A tryptophan in a loop is the most distinctive residue of this site on a DUF5808 domain-containing protein from the Terrabacteria group. The site also takes in helices rich in arginine and hydrophobic residues, further loops and a little strand. The design was a 94-residue minibinder.

Target sequence: MRRMSFLRMLPRLIGFGLLAAAVVQEMRKPAPARTWNGKVAGFVPYDLRLPTLHRLRDAYYNPTNSNLFTPQPFGVGWTINFATVYRFLRGLSERATEGQRPPGR

Starting binder sequence: DPPVIVIGFQIIKFFVEFILVELGIEDTIEGKLIETLLTTILTIIFLRLYRRRRKEEKKEEDEEEEKKEEEEEKEEEKVIVLTFILDFIQSLIV

Co-folded model of the target and the binder:
């Protein structure tokens, strides 16, 4: 049965539907008010502007941001802030190492 | 006007993903590599065709202004390629 292919497509269909909603939402605004970024469905961020290195860095590796998930810089939804992932993994590694060290400096 | 380049990219990505799901290879490392390569290549081709059409509508530009536009276009392509690479890496984790 082809229902298994539908389940694999469902997250992609949801994402594409949100994209379409964001485009419609922006098109309903007067032209001067269109920024092509914001939130759809009340909480899902979107950014339909052409990506820049600064926005990619702010989304994927922002060491000043403690959030694990950041708004996607190109598309709809969230992405992972690898600076936060790196900081978390460093913290775990440091705790494991300290627990194994002999007394002393 | 709507951001035609970004919307075209999202449509290309969706279409490539749809094909890979129908082939049943979307979860393999090989399928994810093919997705990244096809999406990147098609997006760059779309971008270059779009820019050619815009240049055909414009009159002649001086050489220095043309150089600045070319440098900006090259940087945009690099950022788009980087975006696809980051998406690929992220898809390996998920």
């Amino acid at each position: 049965m082809r229902r298994m292919s539908f389940l694999r497509m469902l997250p992609r269909l949801i994402g594409f539907g949100l994209l379409a909603a964001a485009v419609v939402q922006e098109m309903r605004k007067p032209a001067p008010a269109r920024t092509w970024n914001g939130k759809v469905a009340g909480f899902v961020p979107y950014d339909l502007r052409l990506p820049t290195l600064h926005r990619l860095r702010d989304a994927y590796y922002n060491p000043t941001n403690s959030n694990l998930f950041t708004p996607q810089p190109f598309g709809v939804g969230w992405t992972i802030n690898f600076a936060t992932v790196y900081r978390f993994l460093r913290g775990l590694s440091e705790r494991a190492t300290e627990g194994q060290r002999p007394p002393g400096r | 006007d709507p951001p035609v380049i970004v919307i075209g990219f999202q449509i290309i990505k969706f279409f490539v993903e749809f094909i890979l799901v129908e082939l049943g290879i979307e979860d393999t490392i090989e399928g994810k590599l093919i997705e990244t390569l096809l999406t990147t290549i098609l997006t760059i081709i779309f971008l270059r065709l779009y820019r050619r059409r815009r240049k055909e509508e414009k009159k002649e530009e001086d050489e220095e202004e043309e150089k600045k536009e070319e440098e900006e276009e090259k940087e945009e392509e690099k950022v788009i390629v980087l975006t696809f690479i980051l998406d690929f890496i992220q898809s390996l984790i998920v």

Every structure and every change in binding described here was computed, and none was measured. Each step mutated the baseline, meaning the best design up to that point.

In the first step, F14Y in the binder's first helix scored level with the starting design. The model could place neither version on the target with confidence, so the added hydroxyl had no contacts to be judged by.

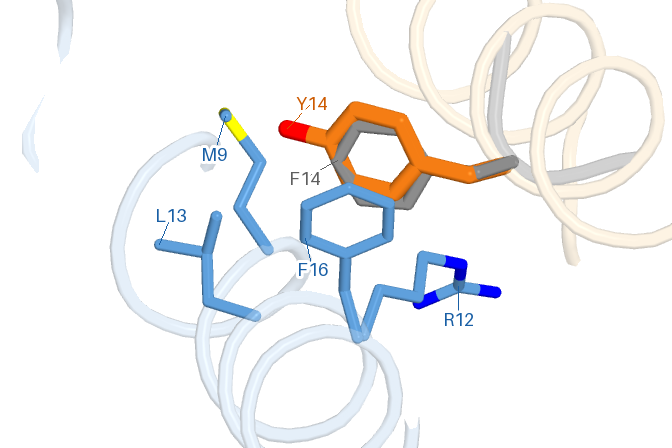
F14Y is shown near target M9, R12, L13 and F16, with the old side chain gray, the new one orange and target residues blue. Throughout, dashed lines are the polar contacts of just the one model drawn; some don't hold up in repeat predictions, and the text doesn't count them.

I44L, in the second helix, left predicted affinity about the same. It exchanged one aliphatic side chain for its isomer, and the binding mode stayed uncertain.

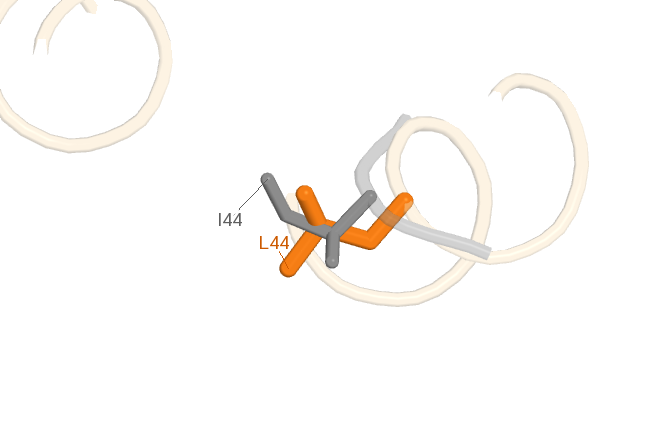
I44L is shown with no target residue close enough to be drawn.

E22D was also computed to be neutral. Shortening this first-helix side chain kept its negative charge and did not settle the binder's position.

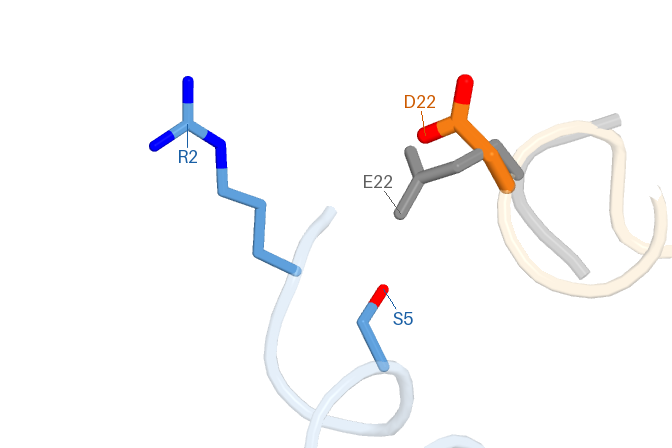
E22D is shown with target R2 and S5.

Together, Q10W and F14R scored below the baseline. They put a large ring and a positive charge one turn apart on the first helix, but without a reliable complex, contacts could not explain the drop.

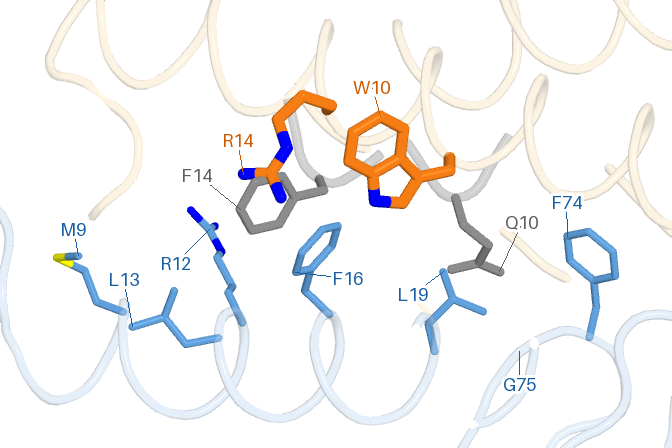
Q10W and F14R are shown with target M9, R12, L13, F16, L19, F74 and G75.

Q10K with Q90I made no real difference to predicted affinity. The first helix gained a charge and the third a hydrophobic group, yet the binder remained poorly placed, and the starting design stayed the baseline.

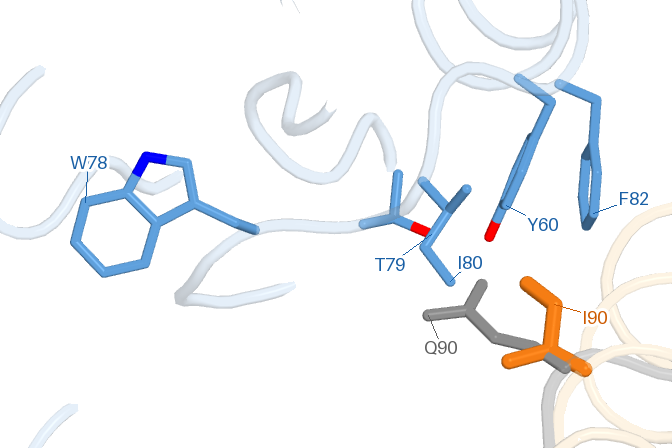
Q90I is shown with target Y60, W78, T79, I80 and F82.

The combination of I5L, F14Y, R51Y and F84Y scored above the baseline and replaced it. A defined interface now appeared. Binder Y14 lay against target G15, F16 and L19 and hydrogen-bonded to the G15 backbone, which suited a ring tipped with a hydroxyl. Binder L5 only grazed target L50, binder Y84 just reached target F74, and binder Y51 had no lasting contact. Since F14Y alone had been neutral, the gain evidently required at least one of the other mutations.

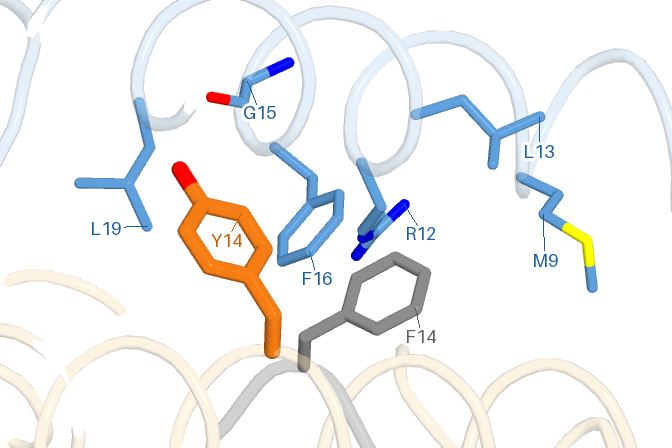
F14Y is shown with target M9, R12, L13, G15, F16 and L19.

Predicted affinity was far lower with V6M, F9N, Q10Y and D27S, and the binder lost its defined position. In the baseline, binder V6 had nestled against target L48, R49, L50 and F74, binder F9 against target F74, and binder Q10 against target L19. Binder D27 had formed a salt bridge with target R8. Disturbing the packing or removing that charge could each have contributed.

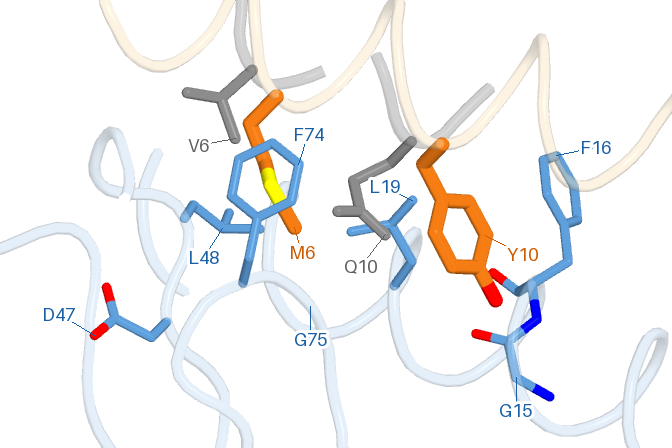
V6M and Q10Y are shown with target G15, F16, L19, D47, L48, F74 and G75.

Q10E alone was computed to be strongly unfavorable. The glutamine had rested on target L19, whereas the glutamate variant could not be placed reliably. The two side chains are nearly the same shape, so the likely cost was a negative charge in hydrophobic surroundings. The earlier lysine at this position offered little comparison, having been tried without a defined interface.

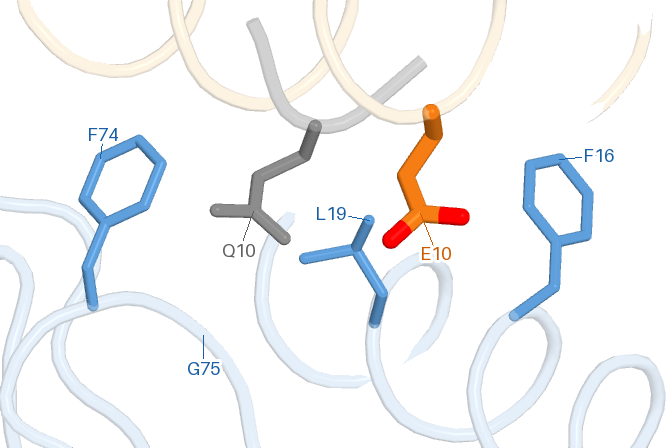
Q10E is shown with target F16, L19, F74 and G75.

V81A and L86P, both in the third helix, scored far below the baseline and left the complex uncertain. Binder V81 had made no consistent contact with the target, while binder L86 had leaned on target L56 and Y60. Proline lacks the backbone NH that a helix needs, making it the more plausible cause, though it was not tested alone.

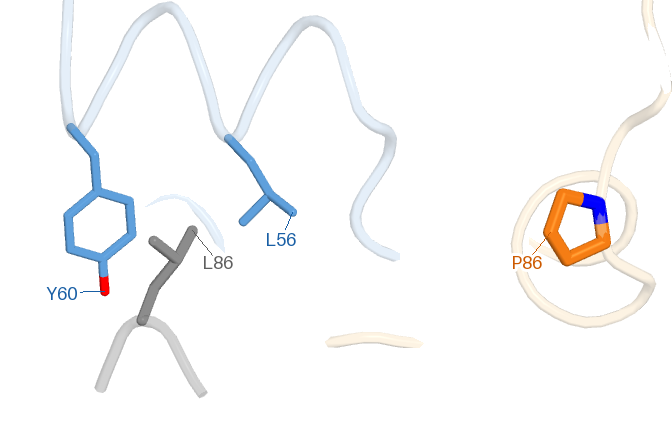
L86P is shown with target L56 and Y60, with the variant laid onto the earlier design's pose.

With Y14K and E76V, predicted affinity was much higher, and both were carried forward. Binder K14 still touched target G15 and F16 but lacked the tyrosine's hydrogen bond and its contact with target L19. On the third helix, binder E76 had lain against target L50, and the valine reached target P51 as well. A nonpolar side chain probably suited that leucine and proline better than a carboxylate did. Nearby, binder V6 shifted from target R49 and L50 toward P51.

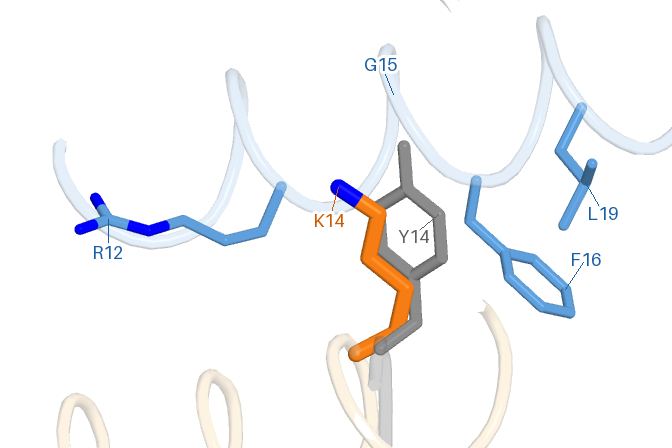
Y14K is shown with target R12, G15, F16 and L19.

P2G, in the binder's N-terminal loop, was computed to be highly unfavorable. The proline had sat against target L50, while glycine only brushed target L48 and L50. Binder V6 also lost target P51, and binder V76 lost target L50. Proline's rigid, nonpolar ring may have held this corner of the interface together in a way flexible glycine could not.

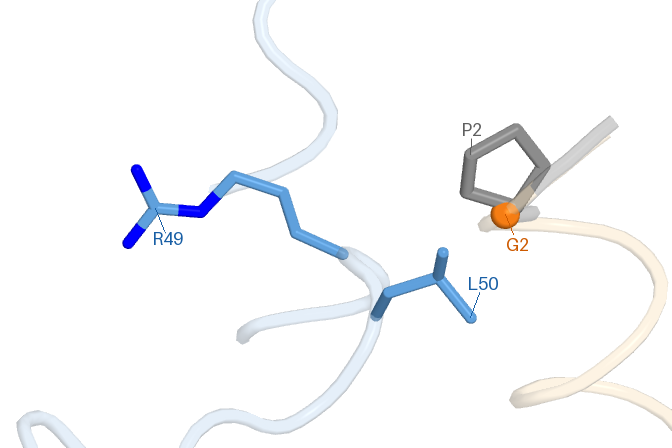
P2G is shown with target R49 and L50.

A step combining V6T, V76L, L86A and D87N scored below the baseline. Binder T6 hydrogen-bonded to the backbone of target L48 and R49 but gave up target P51, and binder L76 kept P51 while losing target L50. Binder A86 still touched target Y60, and binder N87 preserved the aspartate's hydrogen bond to it. The new hydrogen bonds apparently did not make up for poorer packing, though no single mutation could be blamed.

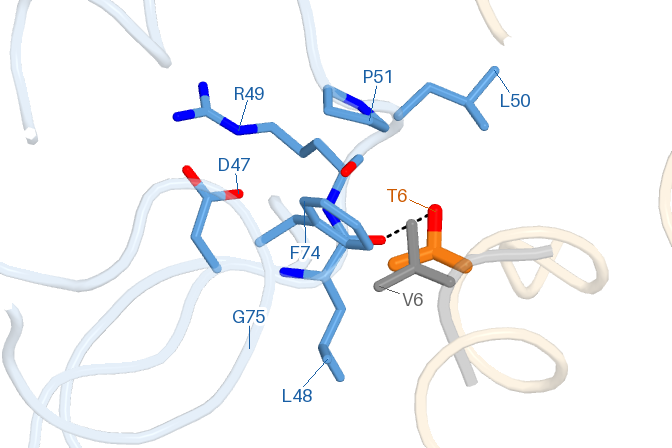
V6T is shown with target D47, L48, R49, L50, P51, F74 and G75.

P3V with E26Q gave far lower predicted affinity and no dependable binding mode. Both positions lay in binder loops, where P3 had rested on the target's tryptophan, W36, and E26 had formed a salt bridge with target R8. Proline rings stack well on aromatic faces, and glutamine cannot supply a countercharge, so either loss might have mattered.

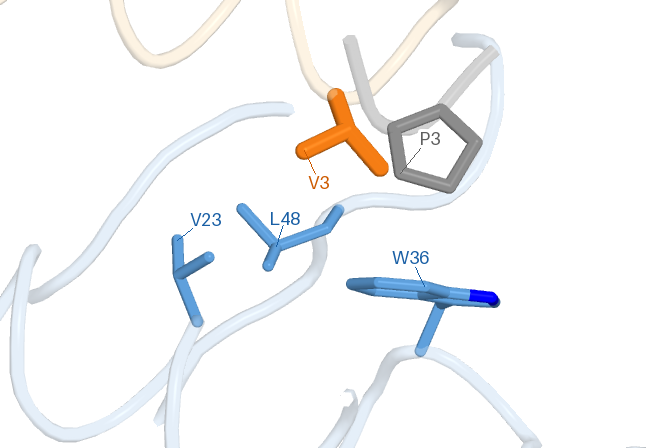
P3V is shown with target V23, W36 and L48.

K14Y scored above the baseline and was kept. Where lysine had touched only target G15 and F16, the restored tyrosine also reached target R12 and L19 and regained the hydrogen bond to the G15 backbone. A broad ring with a polar tip seemed the better fit to this helix. The result also untangled the earlier pairing of Y14K with E76V: its large gain traced to the valine, and had come despite the lysine.

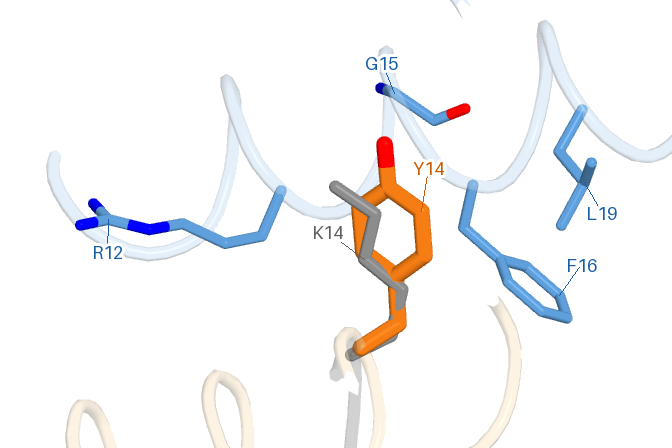
K14Y is shown with target R12, G15, F16 and L19.

V6M and D87Y were computed to be unfavorable as a pair. Methionine added target R49 and L50 to the valine's contacts with target L48 and F74. Binder Y87 traded the aspartate's hydrogen bond to target Y60 for one to the target F74 backbone. Meanwhile binder P3 lost target L48, and binder Q10 lost target G75. The larger side chains may have displaced their neighbors, a reminder that touching more residues need not improve a design.

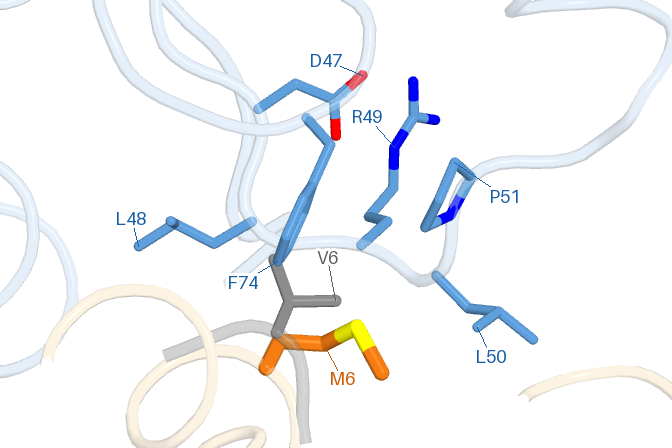
V6M is shown with target D47, L48, R49, L50, P51 and F74.

Predicted affinity was higher with D1S, E17Q, I34L and K78L, which together became the baseline. Binder L78 met target L53, where the lysine had made no stable contact, and binder E75 gained a hydrogen bond to the L53 backbone. Binder Q17 stayed against target R12 but gave up the glutamate's salt bridge. Binder S1 barely reached target W36, and position 34 remained out of contact. The new leucine pairing was a plausible source of the gain, but it was not isolated.

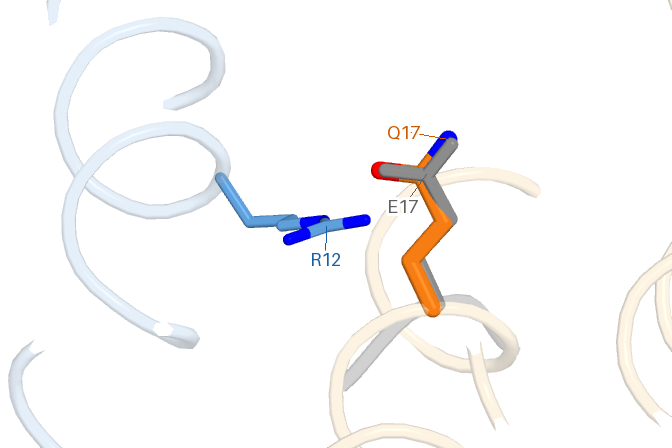
E17Q is shown with target R12.

P3A, Y14V, L86M and D87E together scored far below the baseline. Binder V14 only skimmed target M9, R12 and L13, abandoning the tyrosine's packing and hydrogen bond. Binder E87 lost the hydrogen bond to target Y60. Binder A3 kept target W36 but exchanged packing on target L48 for a backbone hydrogen bond, and binder M86 added target F82 to Y60. The losses at positions 14 and 87 offered a likely, though unproven, explanation.

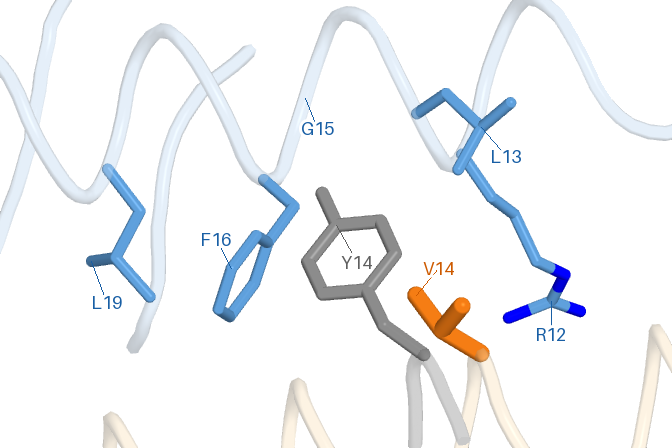
Y14V is shown with target R12, L13, G15, F16 and L19.

F18K with E75K lowered predicted affinity. Binder F18 had spread across target M9, R12, L13 and F16, and lysine retained only M9. Binder K75 lost both the glutamate's packing on target L53 and its backbone hydrogen bond. Either loss could have accounted for the drop, and a positive charge near target R12 may have added to it.

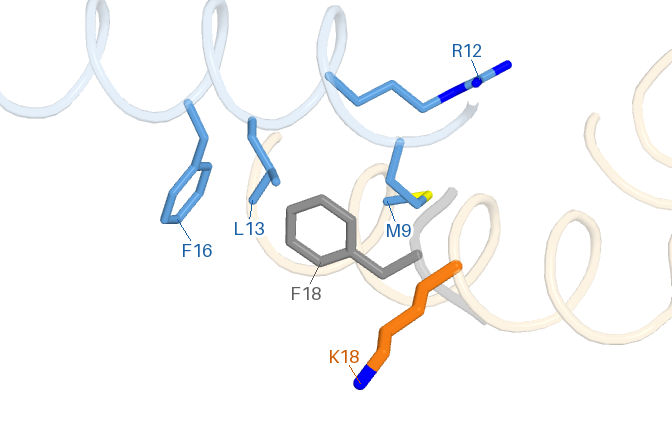
F18K is shown with target M9, R12, L13 and F16.

The best design overall carried D1S, I5L, F14Y, E17Q, I34L, R51Y, E76V, K78L and F84Y. It scored far above the starting design and had a confidently predicted interface.

Final binder sequence: SPPVLVIGFQIIKYFVQFILVELGIEDTIEGKLLETLLTTILTIIFLRLYYRRRKEEKKEEDEEEEKKEEEEEKEVELVIVLTYILDFIQSLIV

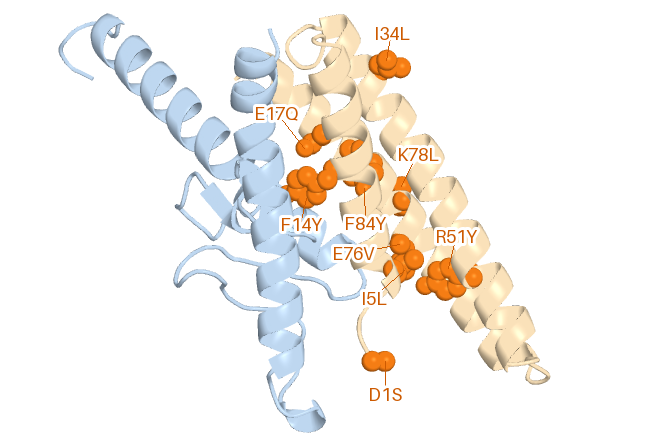
The final complex is shown with the target pale blue, the binder pale orange and side chains that differ from the start as orange spheres.

For this target, the predictions favored a largely nonpolar interface with a few well-placed polar groups. Along the binder's first helix, they favored tyrosine at 14 against target G15, F16 and L19, phenylalanine at 18 across target M9, R12, L13 and F16, and neutral glutamine at 10 beside target L19. Near the N-terminus, they favored prolines at 2 and 3 by target W36 and a compact valine at 6 among target L48, P51 and F74.

On the third helix, the clearest preference was for valine over glutamate at 76, facing target L50. The best model also placed binder L78 and E75 at target L53, binder L86 and D87 at target Y60, and the loop residue E26 in a salt bridge with target R8. These, like F18, P3 and V6, were changed only in combinations, so their individual roles were less certain.

The predictions most clearly disfavored glycine at 2, a negative charge at 10 or 76, and lysine in place of tyrosine at 14. More tentatively, they argued against proline within the third helix, lysine at 18 or 75, and larger side chains at 6 and 87.